# Mutating a nanobody against a Proteus monooxygenase

The target was the antibiotic biosynthesis monooxygenase from Proteus.

Target sequence: MIKVIAEDFIKSGSIETVLPLYQELVKASQQEALCISYDLFVDEKDPGHFIFIESWPNKEALDIHCNSEHFRRIIPMIKQYTKAESKITLVNSVFDKNID

Starting nanobody, numbered sequentially along the chain: EVQLLESGGGEVQPGGSLRLSCAASGFTFSDALMSWYRQAPGKQREWVSVISKGGLTDYAESVKGRFTISRDNAKNTLYLQMSSLRAEDTAVYYCARTQIIGYLPIDDSWGQGTLVTVKP

A model of the two together, with the target as the first chain:
């Protein structure tokens, strides 16, 4: 299982415009057969700082997601409203492997 | 040189079936993410299905349950089994190799397409 933290930085004047796009992206991504979880949050102190927290079974499932119709259509639409490049971090649990 | 050659298109009645093939050469097929796309007359190309190197699959909602993507790595061949065909499935069908670079899909190689016509 891989966990993904994906951060978007949206122009303050564009937040209302991107919310419906994000809503569609989240709903469609959650419906992917390979999606374990896919959730969008906003930074409490920055309403333009959106944070995806995702879980996928493996890298191949993430590749399928990145090739999906909703990803290919919606991500370029959102990028028109960003103020900085997205930041994507793949993370592992620090403690899940220490069950002894 | 990457080459992709689709075949198996033709005319079919509604409710019928066809199997498309895509012969691949010029790259390590067994390592590739492979997709089918289609383009109806006067419309933009749309994604149909994808298969990972390990056989994980996904489908456009419009074809889910009717189309099956598969691969034969020994023959360097991608397949699309189409069943319960409808008039709206009429299109030129393309296979593509996709790479994921920086978490973005790049379709870097395409076939010339094979025409599927479902009679009204």
């Amino acid at each position: 299982m891989i966990k993904v933290i994906a951060e978007d930085f949206i122009k303050s004047g564009s937040i209302e415009t991107v919310l419906p796009l994000y809503q569609e992206l989240v709903k469609a991504s959650q419906q992917e057969a390979l999606c374990i979880s896919y959730d969008l949050f906003v930074d409490e102190k920055d309403p333009g700082h959106f944070i995806f927290i995702e879980s996928w079974p493996n890298k191949e499932a993430l590749d399928i997601h990145c090739n999906s119709e909703h990803f290919r259509r919606i991500i370029p639409m959102i990028k028109q409203y960003t103020k900085a490049e997205s930041k994507i971090t793949l993370v592992n649990s620090v403690f899940d492997k220490n069950i002894d | 040189e990457v080459q992709l050659l689709e075949s198996g298109g033709g005319e079919v009645q509604p409710g019928g079936s066809l199997r498309l093939s895509c012969a691949a050469s010029g790259f390590t097929f067994s390592d590739a993410l492979m997709s089918w796309y289609r383009q109806a007359p006067g419309k933009q190309r749309e994604w149909v299905s994808v298969i990972s190197k390990g056989g994980l699959t996904d489908y456009a909602e419009s074809v889910k349950g009717r189309f099956t993507i598969s691969r034969d790595n020994a023959k360097n061949t991608l397949y699309l089994q189409m069943s319960s065909l409808r008039a709206e499935d009429t299109a030129v069908y393309y296979c593509a190799r996709t790479q994921i670079i920086g978490y973005l899909p790049i379709d870097d190689s395409w076939g010339q397409g094979t025409l599927v016509t479902v009679k009204p």

All structures and binding outcomes here were computed predictions, with nothing measured in an experiment.

1. P105L, in the binder's CDR3 loop, was predicted to strongly disfavor binding compared with the starting design. The proline had rested against target C66, F71 and R72, and with leucine the nanobody could not be placed reliably. A bulkier, branched side chain may have fitted poorly there. The starting sequence remained the working design.

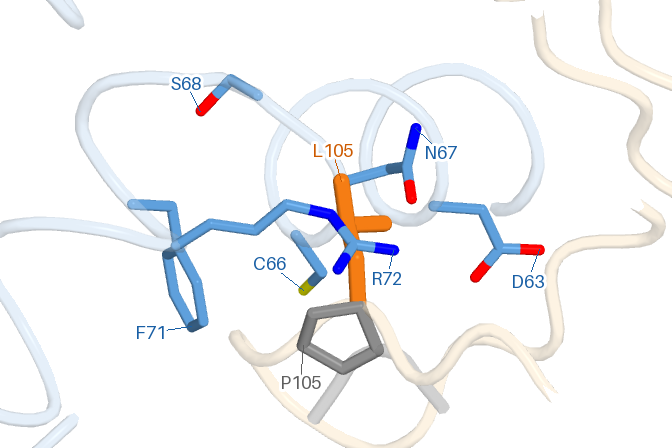
P105L laid onto the earlier pose near target C66, F71 and R72, with the old side chain in gray, the new one in orange and target residues in blue. Only one of the repeated predictions is pictured each time, with dashes for its possible hydrogen bonds; the text counts only contacts that most of the models share.

2. L104D, next door in CDR3, left predicted binding about as it was. The leucine had only grazed target F71 and I75, whereas the aspartate formed a salt bridge with target K79. Exposed charge pairs compete with water, which may explain the lack of gain. The mutation was not kept.

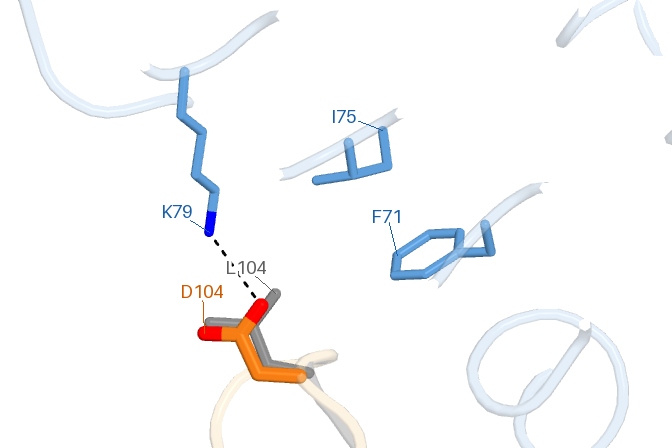
L104D beside target F71, I75 and K79.

3. Under D58L, in CDR2, predicted affinity held steady. The aspartate had touched target I64 while sitting near the like charge of target E32. Leucine removed that pairing and lay against target I64 and S68, while binder L33 and S52 picked up contacts with target D63 and I64, respectively. These apparent gains brought no net benefit, and D58 stayed.

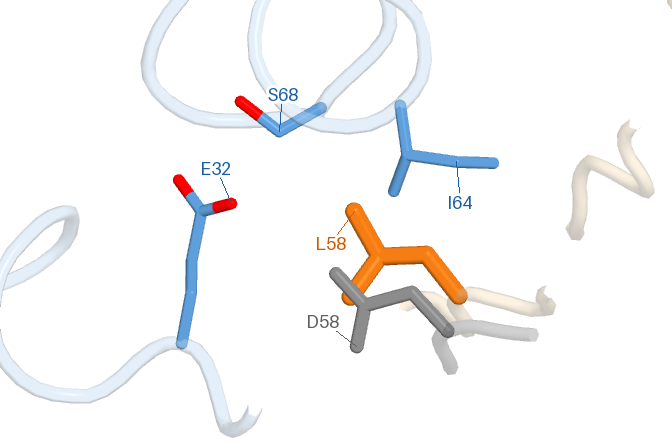
D58L with target E32, I64 and S68.

4. Together, S52I and G54N in CDR2 reduced predicted binding relative to the working design. Both original residues had hydrogen bonded to target E60, G54 through its backbone, and the mutant had no dependable pose. Losing the serine hydroxyl was a plausible cause, but the two effects could not be separated. Both mutations were dropped.

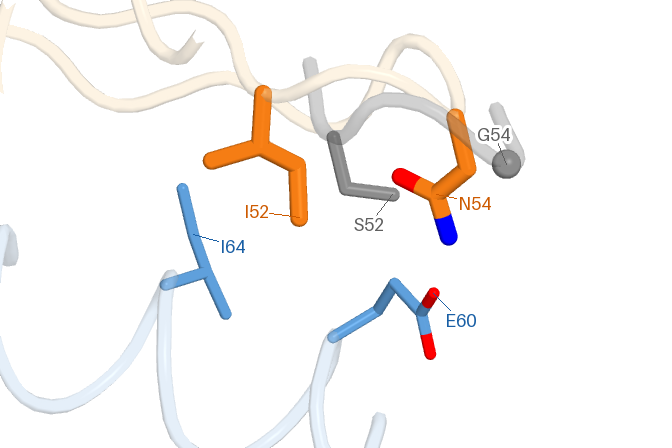
S52I and G54N near target E60 and I64.

5. The G54S mutant was predicted to be an equivalent binder. Serine preserved the backbone hydrogen bond to target E60 and added a side-chain bond to the same glutamate. That did not appear to be enough by itself, and the working design was unchanged.

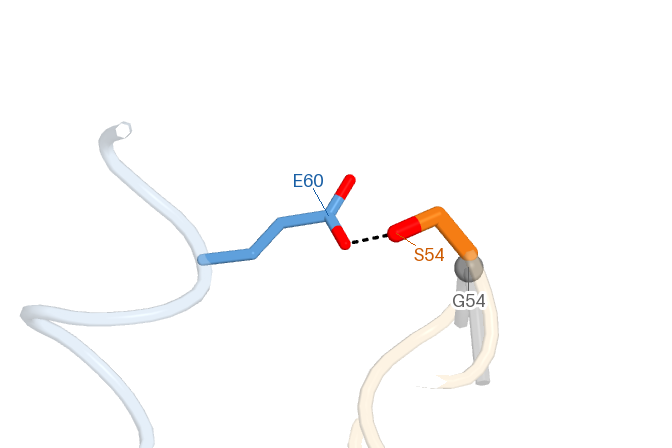
G54S next to target E60.

6. When the binder took on G54S together with I106Y in CDR3, the result was an improvement in predicted binding. S54 again bonded to target E60, while neither isoleucine nor tyrosine at 106 made a lasting contact with the target. Since G54S alone had been neutral, the gain seemed to need the tyrosine, alone or in combination, though the contacts did not show why. Both mutations entered the working design.

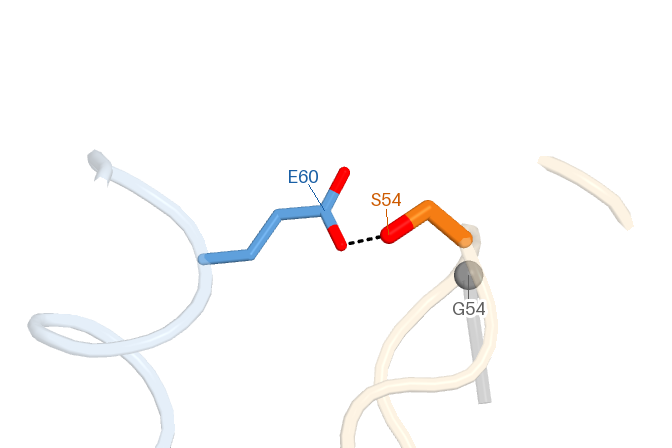
The G54S mutation of this pair, with target E60.

7. P105E in CDR3 favored binding in the prediction. The proline had been lying against target F71 and R72, yet the glutamate found no regular partner. Instead, binder Y106 settled against target C66 and hydrogen bonded to its backbone, and binder D58 bonded to the backbone of target A33. Binder S35 lost its bond to target N67, and binder Y103 its packing against target L62. Because leucine had fared badly here, albeit before Y106 arrived, a water-loving replacement may have been what let the loop rearrange. P105E was carried forward.

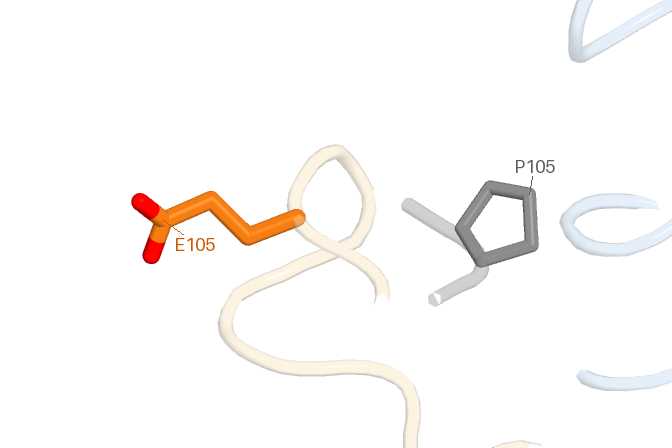
P105E, with the previous binder laid onto the new pose.

8. L104D, made on this updated design, weakened predicted binding. By now the leucine was nestled against target F71, I75 and K79. Aspartate kept the F71 contact and formed a salt bridge with K79, but gave up I75. Binder Y103 gained contacts with target C66 and F71, while binder L56 left target A61. The once neutral mutation probably became costly because the leucine now had hydrophobic packing to lose. L104 was retained.

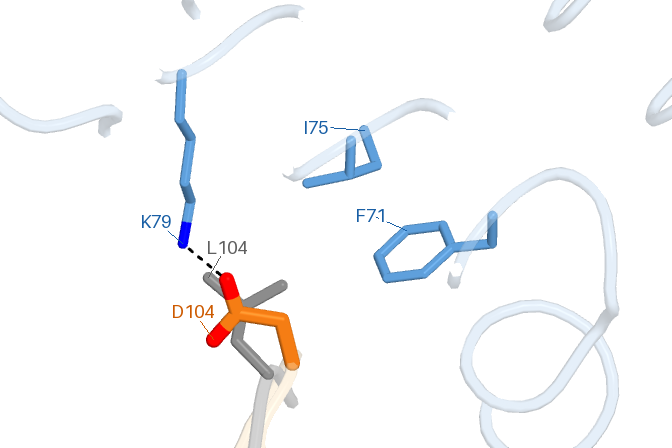
L104D in the updated design, among target F71, I75 and K79.

9. Under D108N, in CDR3, predicted affinity fell sharply. The aspartate had formed a salt bridge with target R72, and no convincing bound arrangement emerged without it. Asparagine has nearly the same shape but is neutral, so the charge was probably what mattered. The working design kept D108.

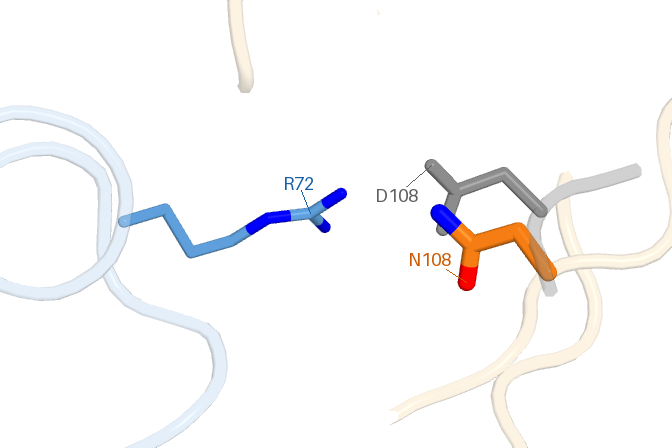
D108N and target R72.

10. With L56R in CDR2, modelled binding was greatly reduced. The leucine had been tucked against target L34, E60 and A61, and the mutant's position on the target was uncertain. Although E60 offered an opposite charge, this spot seemed to suit a compact hydrophobic group better than a long, charged one. L56 stayed.

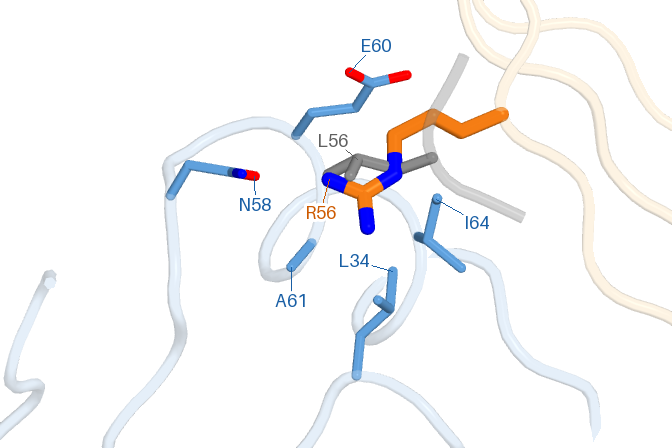
L56R near target L34, E60 and A61.

11. The D58E mutant, altered in CDR2, was predicted to be a much poorer binder. Glutamate kept the hydrogen bond to the backbone of target A33, but leaned on target I64 instead of A33. Binder Y103 regained target L62, while binder L56 lost target A61 and binder Y106 lost its hold on target C66. The extra side-chain length may have disturbed the fit across the interface, and the mutation was discarded.

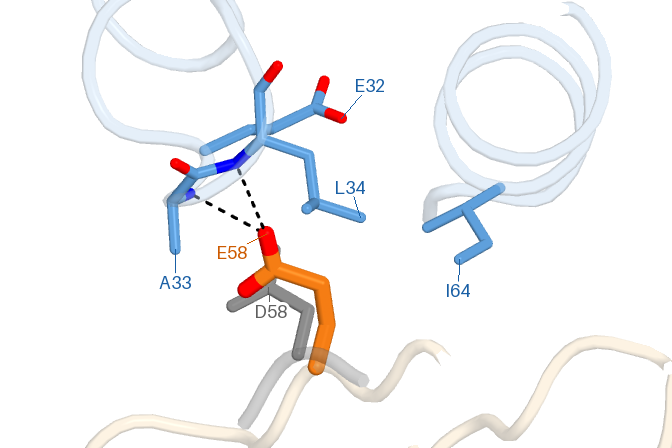
D58E with target E32, A33, L34 and I64.

12. Giving the binder D58S resulted in a large loss of predicted binding. Serine lacked the bond to target A33 and only brushed target I64, and the nanobody shifted. New contacts formed with target D63, E69 and I64, but binder L56 left target A61, binder T98 left target N67, and binder Y106 lost its bond to target C66. Aspartate, replaceable by leucine before its A33 bond appeared, now seemed to help seat the binder, and it was kept.

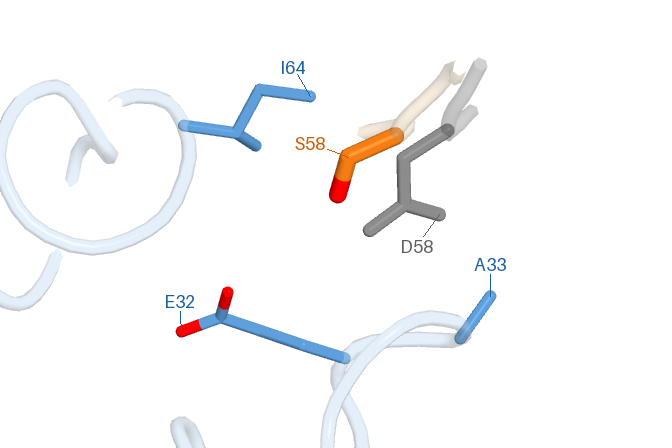
D58S with target E32, A33 and I64.

13. Y103R in CDR3 was predicted to favor binding. The tyrosine had skimmed target K59, L62, C66, F71 and L90 without settling on any. Arginine lay against I88 on a target strand. No salt bridge appeared, so the benefit may have come from the reach and packing of its long, flexible side chain. Y103R joined the working design.

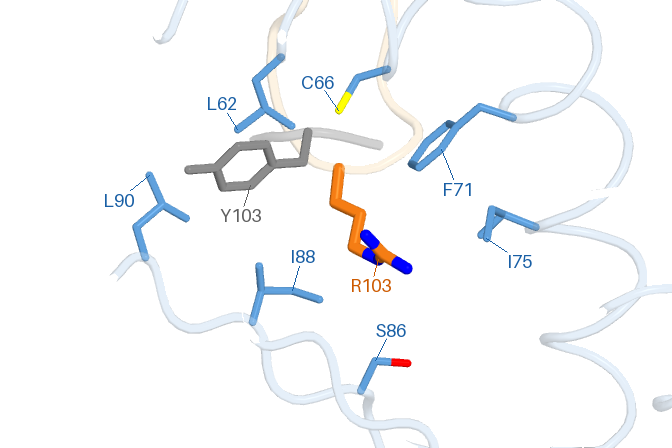
Y103R among target L62, C66, F71, I88 and L90.

14. S52A and K53R, made together in CDR2, weakened predicted binding. Alanine still touched target E60 but could not make the serine's hydrogen bond, and arginine met E60 more loosely than the lysine had. Either change could have been responsible, and neither was adopted.

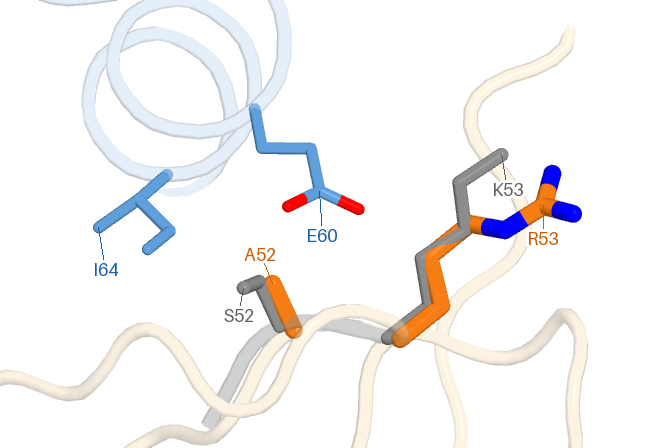
S52A and K53R beside target E60 and I64.

15. Under S54G in CDR2 and R103P in CDR3, predicted affinity dropped steeply. Glycine kept only the backbone bond to target E60, and proline lost the arginine's contact with target I88. Binder K53, L56 and D58 also lost interactions with target E60, A61 and A33, respectively, while contacts appeared at target D63, E69 and I64. Proline may have distorted CDR3, but its share of the loss was not isolated. Both mutations were rejected.

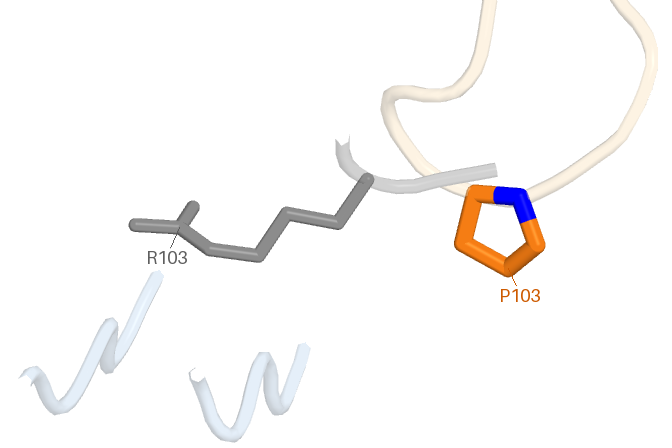
R103P, with the previous binder laid onto the new pose.

16. The effect of K53S, in CDR2, was to reduce predicted binding. The lysine's packing against target E60 gave way to a serine hydrogen bond, and binder L56 slipped off target A61. The new bond apparently did not make up for the lost packing, so K53 stayed.

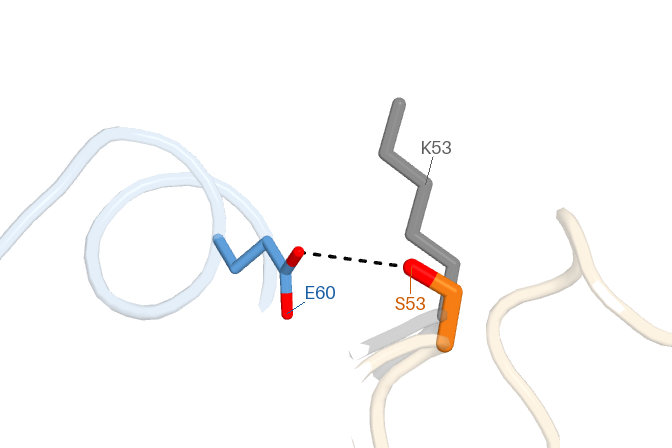
K53S next to target E60.

The best design overall was mutant 13, which carried G54S, Y103R, P105E and I106Y. It was predicted to bind far better than the starting nanobody, and its interface was modelled with confidence.

Final sequence: EVQLLESGGGEVQPGGSLRLSCAASGFTFSDALMSWYRQAPGKQREWVSVISKSGLTDYAESVKGRFTISRDNAKNTLYLQMSSLRAEDTAVYYCARTQIIGRLEYDDSWGQGTLVTVKP

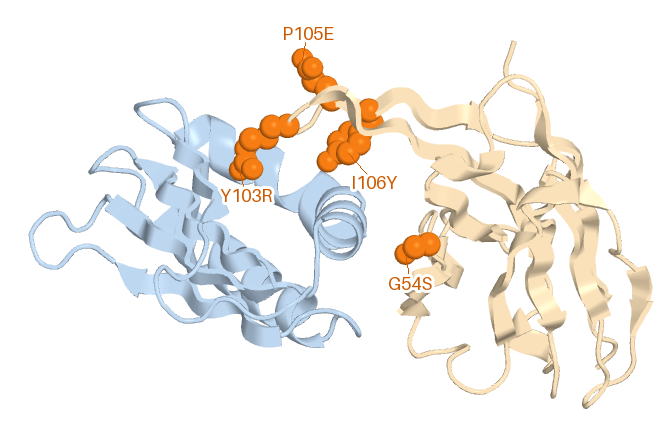
The final complex, with the target in pale blue, the binder in pale orange and side chains that differ from the start as orange spheres.

Against this target, the predictions favored a CDR2 that surrounded target E60, with hydrogen bonding serines at binder positions 52 and 54 and a lysine lying alongside at 53. They also favored leucine at 56 against target L34 and A61, and aspartate at 58 bonded to the backbone of target A33.

In CDR3, they favored a negative charge at 108 facing target R72, a hydrophobic leucine at 104 on target F71, I75 and P76, a tyrosine at 106 against target C66 and R72, and an arginine at 103 reaching target I88. Glutamate was preferred at 105 despite having no steady partner.

The changes to avoid, by these predictions, were leucine at binder position 105, arginine at 56, neutralizing 108, and resizing the aspartate at 58 once its bond had formed. Trading established packing for a new polar contact, as at binder positions 53 and 104, also lowered predicted binding.